# Shaping a nanobody against a SaV-like protein

The target is a SaV-like protein, possibly a single domain of it. Its binding site spans helices and adjoining loops, where several tyrosines sit among small and charged side chains.

Target sequence: MLKQTTTHRPLYEIATEIRRDWSAQKKQFPYAAPYREAMADLTHISDMYGADTAQSVVLYFLSNAASWRGDTAKRIKQELKDIVKANGYKM

Starting nanobody (VHH): QVQLQESGGGLVQPGGSLRLSCAASGFTVDSSRMSWVRQAPGEGREWVSFIFAGGGGTYYADSVKGRFTIARDNVKNTLYLLMDSLKSDDTAVYYCAKIADRPPAEEFDYWGQGTQVTVSS

Structure prediction before any mutation:
Amino acid sequence: MLKQTTTHRPLYEIATEIRRDWSAQKKQFPYAAPYREAMADLTHISDMYGADTAQSVVLYFLSNAASWRGDTAKRIKQELKDIVKANGYKM
Amino acid sequence: QVQLQESGGGLVQPGGSLRLSCAASGFTVDSSRMSWVRQAPGEGREWVSFIFAGGGGTYYADSVKGRFTIARDNVKNTLYLLMDSLKSDDTAVYYCAKIADRPPAEEFDYWGQGTQVTVSS
């Protein structure tokens, strides 16, 4: 069976950048925070995560991060959207 | 219908311990993402802890890491927050919350009425 492999920077690196930006904005975004923390345990979008997947974690982060705004937020949200699309998720 | 009922709050001295319970109905706690969130008077909501569906991880806010433990009892269909080494800064109403099974949601879809925890000497 042919398997597609998505190349992207590690999810834990993205989570670190998110933490940094939230600190810089002095905001917590409590509904997205658990998914940011779960991404810190993940490397690749195809990783399993219990009954969830890394893709599920990213999708829930995006769903809960609408109030997170700014240039960094725009770039990271687009990066995460691109990652899930490359992994086969239909937006 | 999803319902959540918190209990177990109370008055405790600094350094003390408390176990909060969240009795759930209308869904199975093992198959759900669930959270504890707290709100002190005059402040915004602060995420405390999160547990993923069975086999997933547990996560904690930095302010409570190492002191609080989230757990569930699937037989009783109940979520717990075990709180140790309590400080006055932990004084708040604590809410149990359930995430919807499908996006999009910018907030927890269901939560209870809350239980008061007061830490004072």

Numbering is sequential along each chain and follows no antibody scheme. Every structure and effect here is computed and lacks experimental confirmation.

At the start, the binder's Trp47, Phe50, Phe52 and Tyr59 cover a patch that includes target Pro34, Tyr35, Ala38 and Tyr49. Binder Arg33 reaches target Asp52 and Tyr60, and binder Phe108 rests on target Tyr31. Each candidate is built from and compared with the baseline, the best design so far. Its substitutions carry forward only if it improves on that baseline.

## Y59S and F108H

The prediction for Y59S with F108H places the candidate below the baseline. In CDR2, binder Tyr59 lies against target Glu37, Ala38, Asp41 and Tyr49, hydrogen-bonding to the last two. Serine keeps a hydroxyl but probably lacks the reach. No reliable pose emerges, so its effect, and that of CDR3 His108 near target Tyr31, cannot be traced.

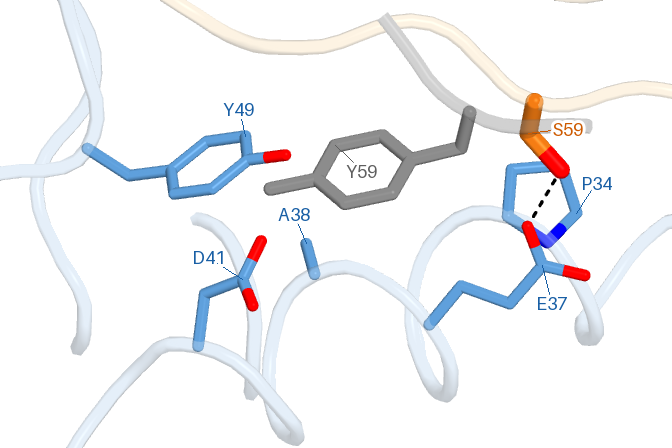
Y59S beside target Glu37, Ala38, Asp41 and Tyr49, with the old side chain gray, the new one orange and target residues blue. These views use one predicted model apiece and draw its polar contacts as dashes; a bond that most other predictions lack is treated as absent in the text.

## G56S and F108Y

Engineered into the baseline, G56S and F108Y roughly preserve predicted binding. In CDR2, Ser56 meets target Tyr49 and hydrogen-bonds to the backbone of target Ala51, while binder Gly54 and Gly57 lose their bonds to that loop. Binder Tyr108 stays on target Tyr31, and binder Glu106 gains a bond to the backbone of target Ala66. Gains and losses may cancel, and neither substitution is kept.

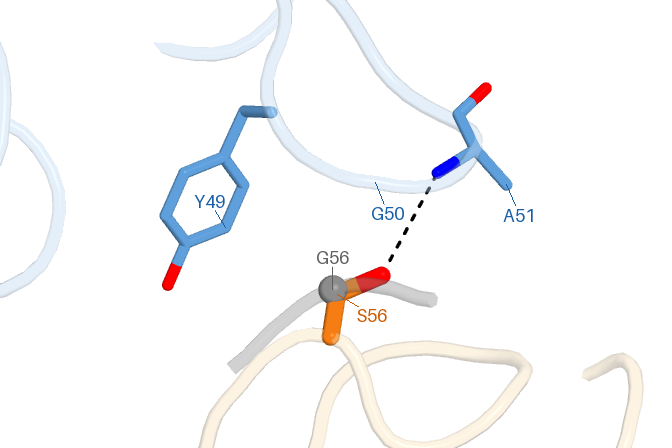
G56S beside target Tyr49, Gly50 and Ala51.

## F50W and P103I

With F50W and P103I in place, the binder is predicted to roughly match the baseline, which stands. In CDR2, Trp50 keeps target Pro34 but gives up Tyr35. In CDR3, Ile103 settles against target Leu59 and Tyr60, where proline made only glancing contact. New hydrogen bonds also form to target Tyr35 and Ala51, so added contacts need not bring a net gain.

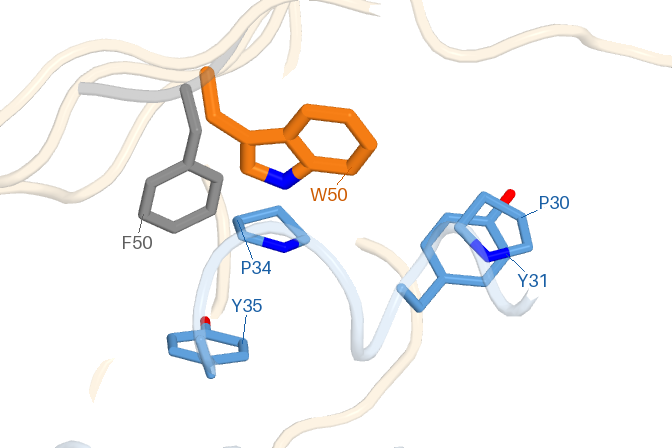
F50W with target Pro30, Tyr31, Pro34 and Tyr35.

## Y59I and P103V

Next come Y59I and P103V, and modelled binding drops. Isoleucine is hydrophobic but cannot make the hydrogen bonds from binder Tyr59 to target Asp41 and Tyr49. That is a plausible cost, although the pose is too uncertain to interpret and binder Val103 may contribute.

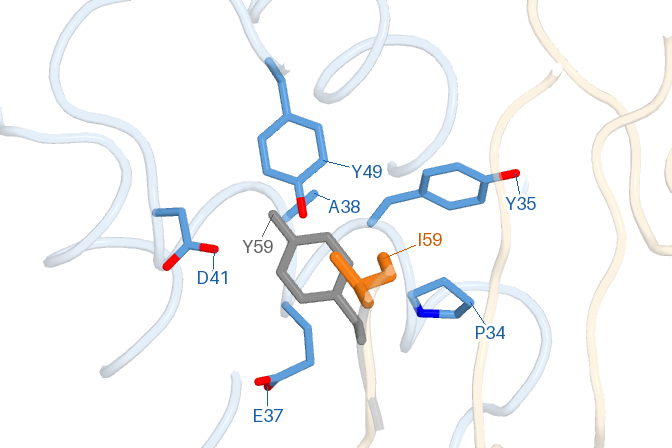
Y59I with target Glu37, Ala38, Asp41 and Tyr49.

## F52V and R102W

The variant carrying F52V and R102W is expected to bind far less avidly than the baseline. CDR2 Phe52 sits among target Tyr35, Ala38, Tyr49 and Val57, a space that valine is probably too short to fill. CDR3 Arg102 only brushes target Tyr60, but a bulky tryptophan could disturb its loop. Neither new side chain can be placed with confidence.

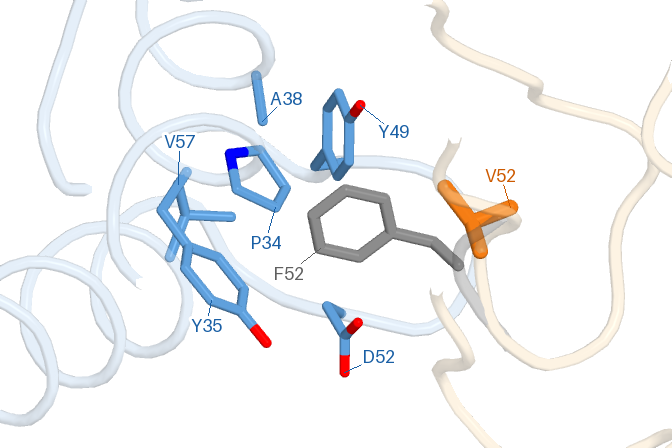
F52V among target Tyr35, Ala38, Tyr49 and Val57.

## F52M and R102Q

When you put F52M and R102Q into the binder, predicted affinity falls. Binder Met52 leans on target Asp52 instead of the ring's former partners, and binder Gly54 loses its backbone bond to target Ala51. Binder Gln102 remains peripheral. New packing on target Tyr31 and Tyr35 does not compensate, which suggests that a flexible chain replaces this flat ring poorly.

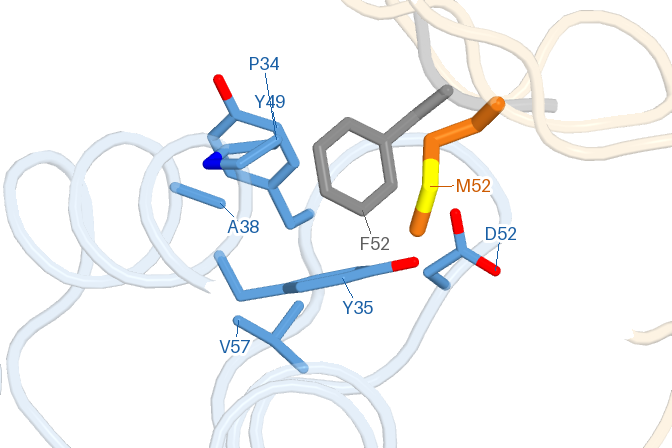
F52M with target Tyr35, Ala38, Tyr49, Asp52 and Val57.

## I99M and F108H

The prediction for I99M with F108H places the candidate above the baseline, and both CDR3 substitutions carry forward. Their own contacts explain little: Met99 grazes target Tyr35 as isoleucine did, and His108 takes over the contact with target Tyr31. Elsewhere, binder Arg33 gains a hydrogen bond to target Tyr35, and the backbones of binder Ala53 and target Ala51 pair up. Both bonds also appear with F50W and P103I, so they are unlikely to be the whole reason.

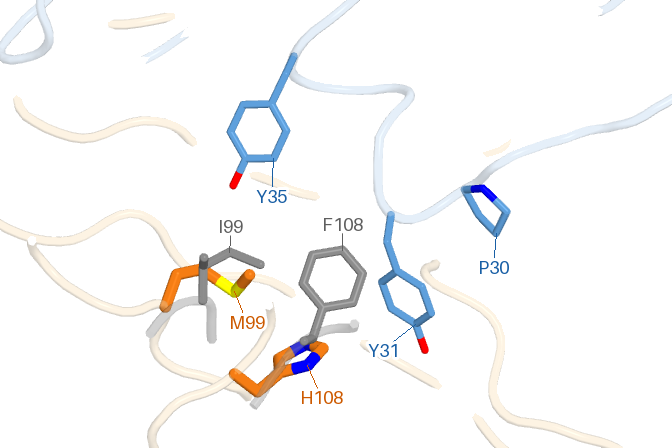
F108H and I99M with target Pro30, Tyr31 and Tyr35.

## F52I and A53G

Engineered into the new baseline, F52I and A53G greatly loosen predicted binding. Binder Phe52 here contacts target Pro34, Tyr35, Ala38 and Tyr49, and branched isoleucine may fit them poorly. Glycine could also make CDR2 more flexible just where it bonds to target Ala51. Both ideas remain conjecture without a dependable pose.

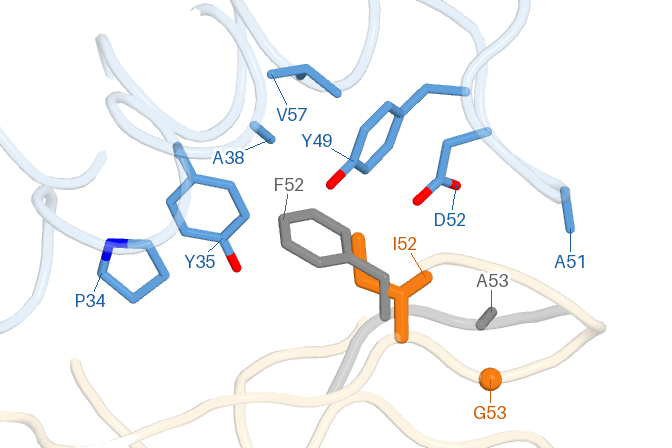
F52I and A53G with target Pro34, Tyr35, Ala38, Tyr49 and Ala51.

## P104Y and E107P

With P104Y and E107P in place, the binder is predicted to outbind the baseline, and both are kept. In CDR3, Pro104 only skims target Ser63 and Tyr89, whereas Tyr104 lays its ring against the target helix at Leu62 and Ser63. Binder Pro107 gives up glutamate's contact with target Tyr31. The ring may bury more surface while the new proline stiffens the loop, but their shares cannot be separated.

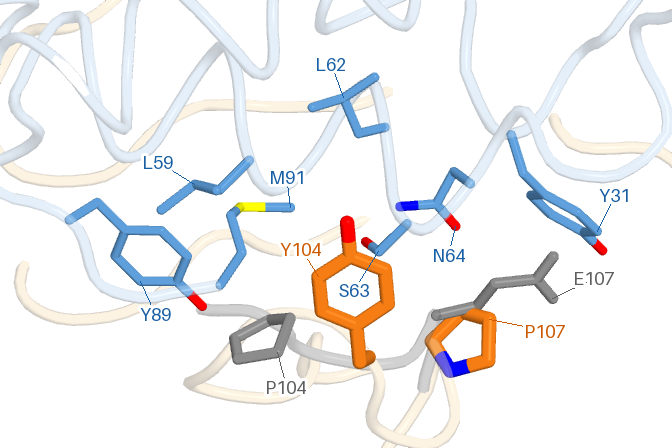
P104Y and E107P with target Tyr31, Leu62, Ser63 and Tyr89.

## R33H and G56S

The next candidate carries R33H and G56S, and modelled binding rises, making it the baseline. In CDR1, His33 retains arginine's hydrogen bond to target Tyr35 and its packing on Tyr60. It exchanges the bond to target Tyr60 for one to Asp52 and also presses against Tyr35. A compact polar ring seems to suit this spot, though Ser56, lightly touching the target's Tyr49 loop, may help too. Binder Glu46 and Trp47 gain contacts with target Gln28, Ala33 and Glu37, while Trp47 leaves target Tyr31 and binder Phe52 leaves target Pro34 and Tyr35.

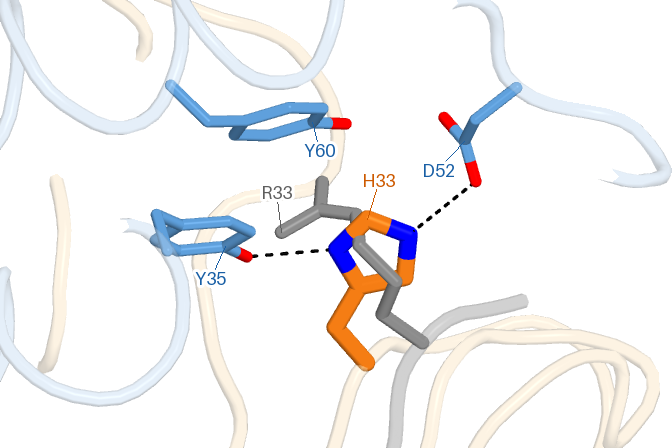
R33H among target Tyr35, Asp52 and Tyr60.

## F52Y and Y104W

The variant with F52Y and Y104W is expected to bind less avidly than the baseline. Binder Trp104 extends its reach to target Leu59, Tyr89 and Met91. However, binder Tyr52 loses target Ala38 and Val57, and binder His33 loses both hydrogen bonds. The added hydroxyl may fit badly in a partly nonpolar space, though the tryptophan could share the blame.

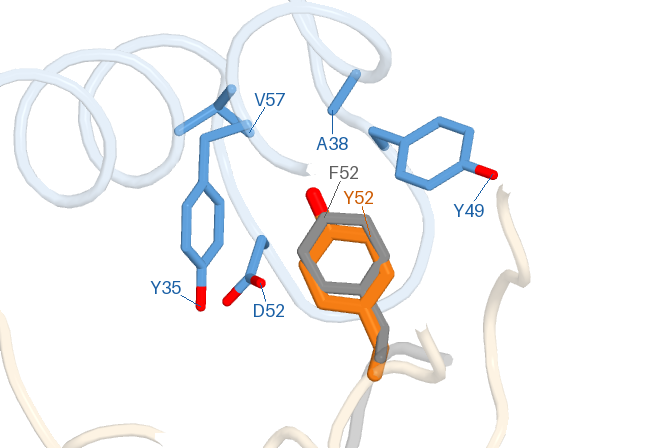
F52Y with target Ala38, Tyr49, Asp52 and Val57.

## Y59W and R102E

When you put Y59W and R102E into the binder, computed affinity falls. Binder Trp59 moves onto target Ala33, Pro34 and Glu37, bonding to Glu37 in place of Asp41 and Tyr49. The pose shifts, and binder Glu46 and Trp47 lose their recent gains. Since binder Glu102 still just grazes target Tyr60, the larger ring is the likelier cause, but the charge reversal cannot be excluded.

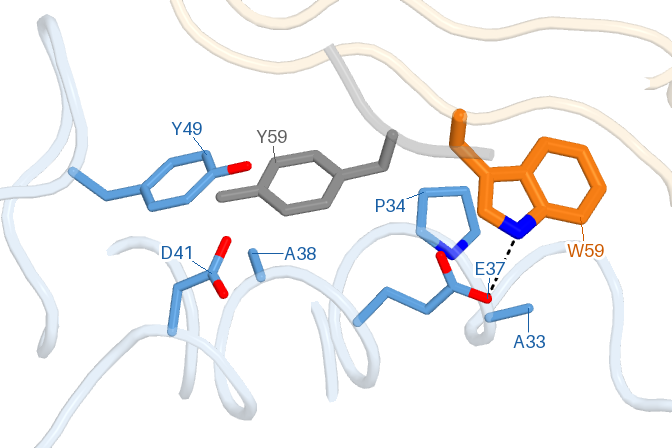
Y59W with target Ala33, Pro34, Glu37, Asp41 and Tyr49.

## S56N and Y59A

The prediction for S56N with Y59A places the candidate far below the baseline. Binder Ala59 retains only a faint touch on target Glu37, and binder Asn56 finds no lasting partner. A new backbone bond from binder Thr58 to target Tyr49 seems a poor exchange for the tyrosine's packing and hydrogen bonds.

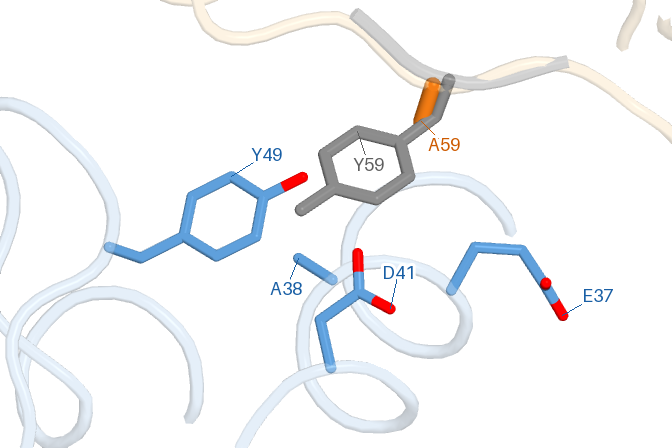
Y59A with target Glu37, Ala38, Asp41 and Tyr49.

## M99Y and P103F

Engineered into the baseline, M99Y and P103F loosen predicted binding. Binder Met99 by now rests on target Tyr31; tyrosine adds a bond to that residue's backbone and reaches target Tyr35 and Asn64. Yet binder Phe103 abandons proline's seat on target Leu59 and Tyr60 for Tyr89, and binder Tyr104 comes off the helix. Displacing this part of CDR3 probably outweighs the gains.

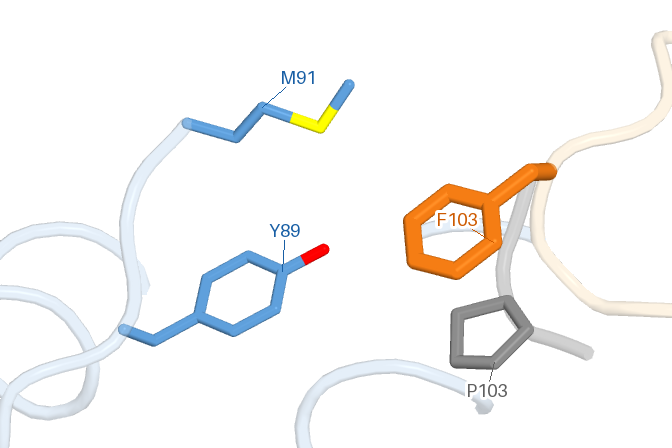
P103F near target Tyr89 and Met91, with the old binder laid onto the new pose.

## M99P and R102G

With M99P and R102G in place, the binder is predicted to underperform the baseline by a wide margin. Binder Pro99 loses target Tyr31, while binder Gly102 stays marginal. The hydrogen bonds of binder His33 disappear, as does the one from the backbone of binder Asp101 to target Tyr60. Proline restricts a backbone and glycine frees it, so the pair may reshape CDR3.

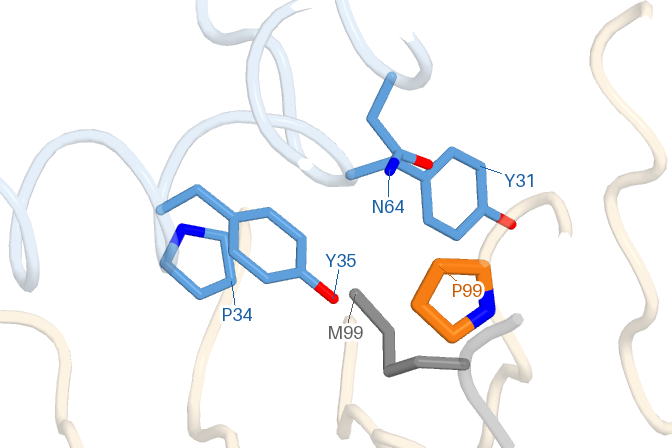
M99P with target Tyr31, Pro34, Tyr35 and Asn64.

## A100G and Y104P

A100G and Y104P come next, and modelled binding drops. Returning binder position 104 to proline removes the ring from target Leu62 and Ser63, a likely cost. Binder Gly100 gains a backbone bond to target Tyr60, but the pose shifts and binder Trp47 leaves target Ala33 and Pro34.

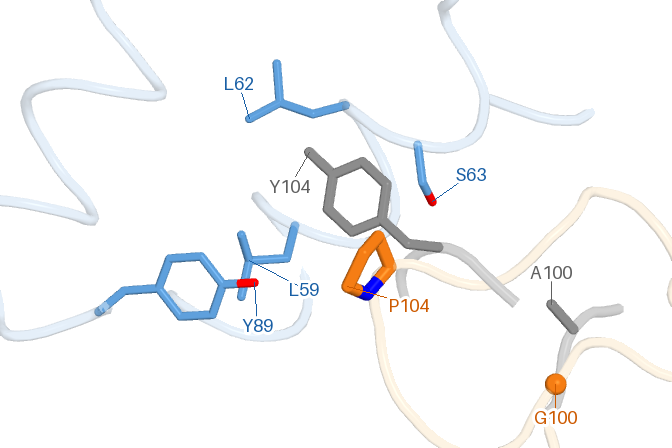
Y104P and A100G with target Leu59, Leu62, Ser63 and Tyr89.

## P103E and H108M

The variant with P103E and H108M is expected to bind less avidly than the baseline. Neither new side chain holds a steady contact, whereas proline lay on target Leu59 and Tyr60, and histidine on target Tyr31. Binder Tyr104 also loses target Ser63. A charge probably suits the first patch poorly, and methionine lacks a ring to set against the second.

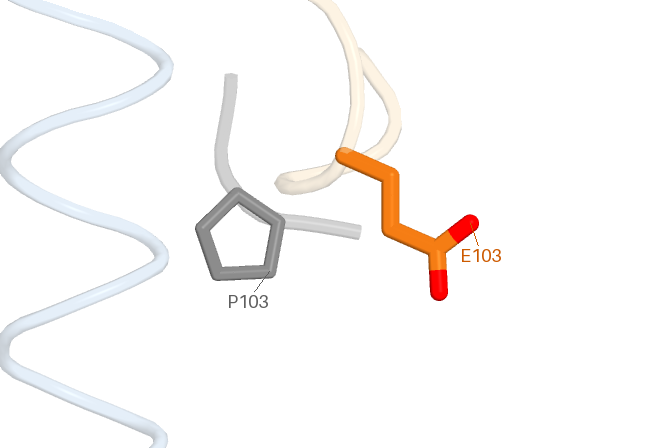
P103E with the old binder laid onto the new pose and no target residue near enough to draw.

## S56M and Y104I

When you put S56M and Y104I into the binder, predicted affinity falls sharply. Binder Met56 gains packing on target Gly50, but binder Ile104 loses target Leu62 and scarcely reaches Ser63. Hydrophobicity alone seems unable to replace the broad ring, although extra bulk in CDR2 may also cost something.

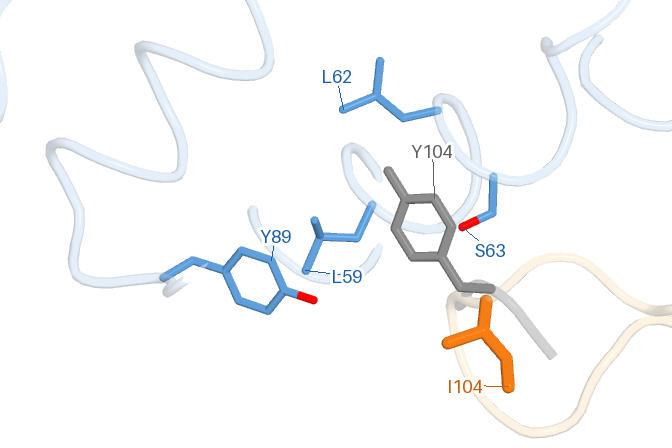
Y104I with target Leu59, Leu62, Ser63 and Tyr89.

## The resulting design

The best design carries R33H, G56S, I99M, P104Y, E107P and F108H. It is predicted to bind far better than the start, with a confidently modelled interface.

Final sequence: QVQLQESGGGLVQPGGSLRLSCAASGFTVDSSHMSWVRQAPGEGREWVSFIFAGGSGTYYADSVKGRFTIARDNVKNTLYLLMDSLKSDDTAVYYCAKMADRPYAEPHDYWGQGTQVTVSS

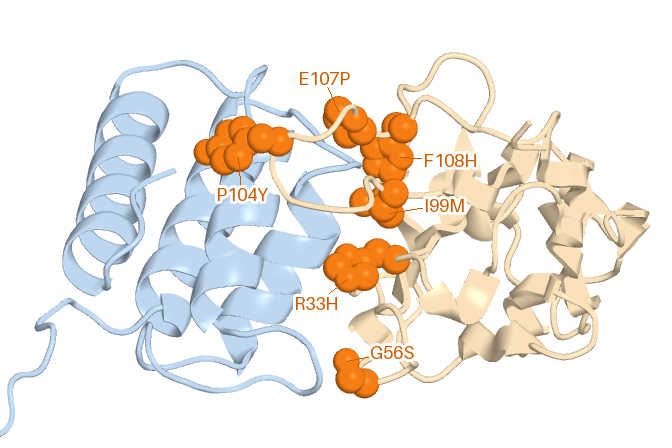
The whole final complex, with the target pale blue, the binder pale orange and side chains that differ from the start as orange spheres.

## What this target wants from a binder

Substitutions come in pairs throughout, so preferences at single positions are inferences. The predictions favor an aromatic core in the binder's CDR2: Phe52 against target Ala38, Tyr49 and Val57, and Tyr59 bonding to target Asp41 and Tyr49. Every candidate that replaces either fares worse, even with another aromatic residue. Binder Trp47 and Phe50 extend this surface over target Pro34.

Around that core, the predictions favor a small polar ring at binder position 33, bridging target Tyr35 and Asp52, and a small residue such as serine at binder position 56. In CDR3 they favor Met99 and a ring at 108 beside target Tyr31, a compact nonpolar residue at 103 on target Leu59 and Tyr60, and Tyr104, accompanied by Pro107, on target Leu62 and Ser63.

They disfavor designs with a charge or a large ring at binder position 103, proline or isoleucine at 104, proline at 99, or new glycines in CDR2 and CDR3. Above all, they argue against adding contacts at the expense of the established aromatic packing and hydrogen bonds.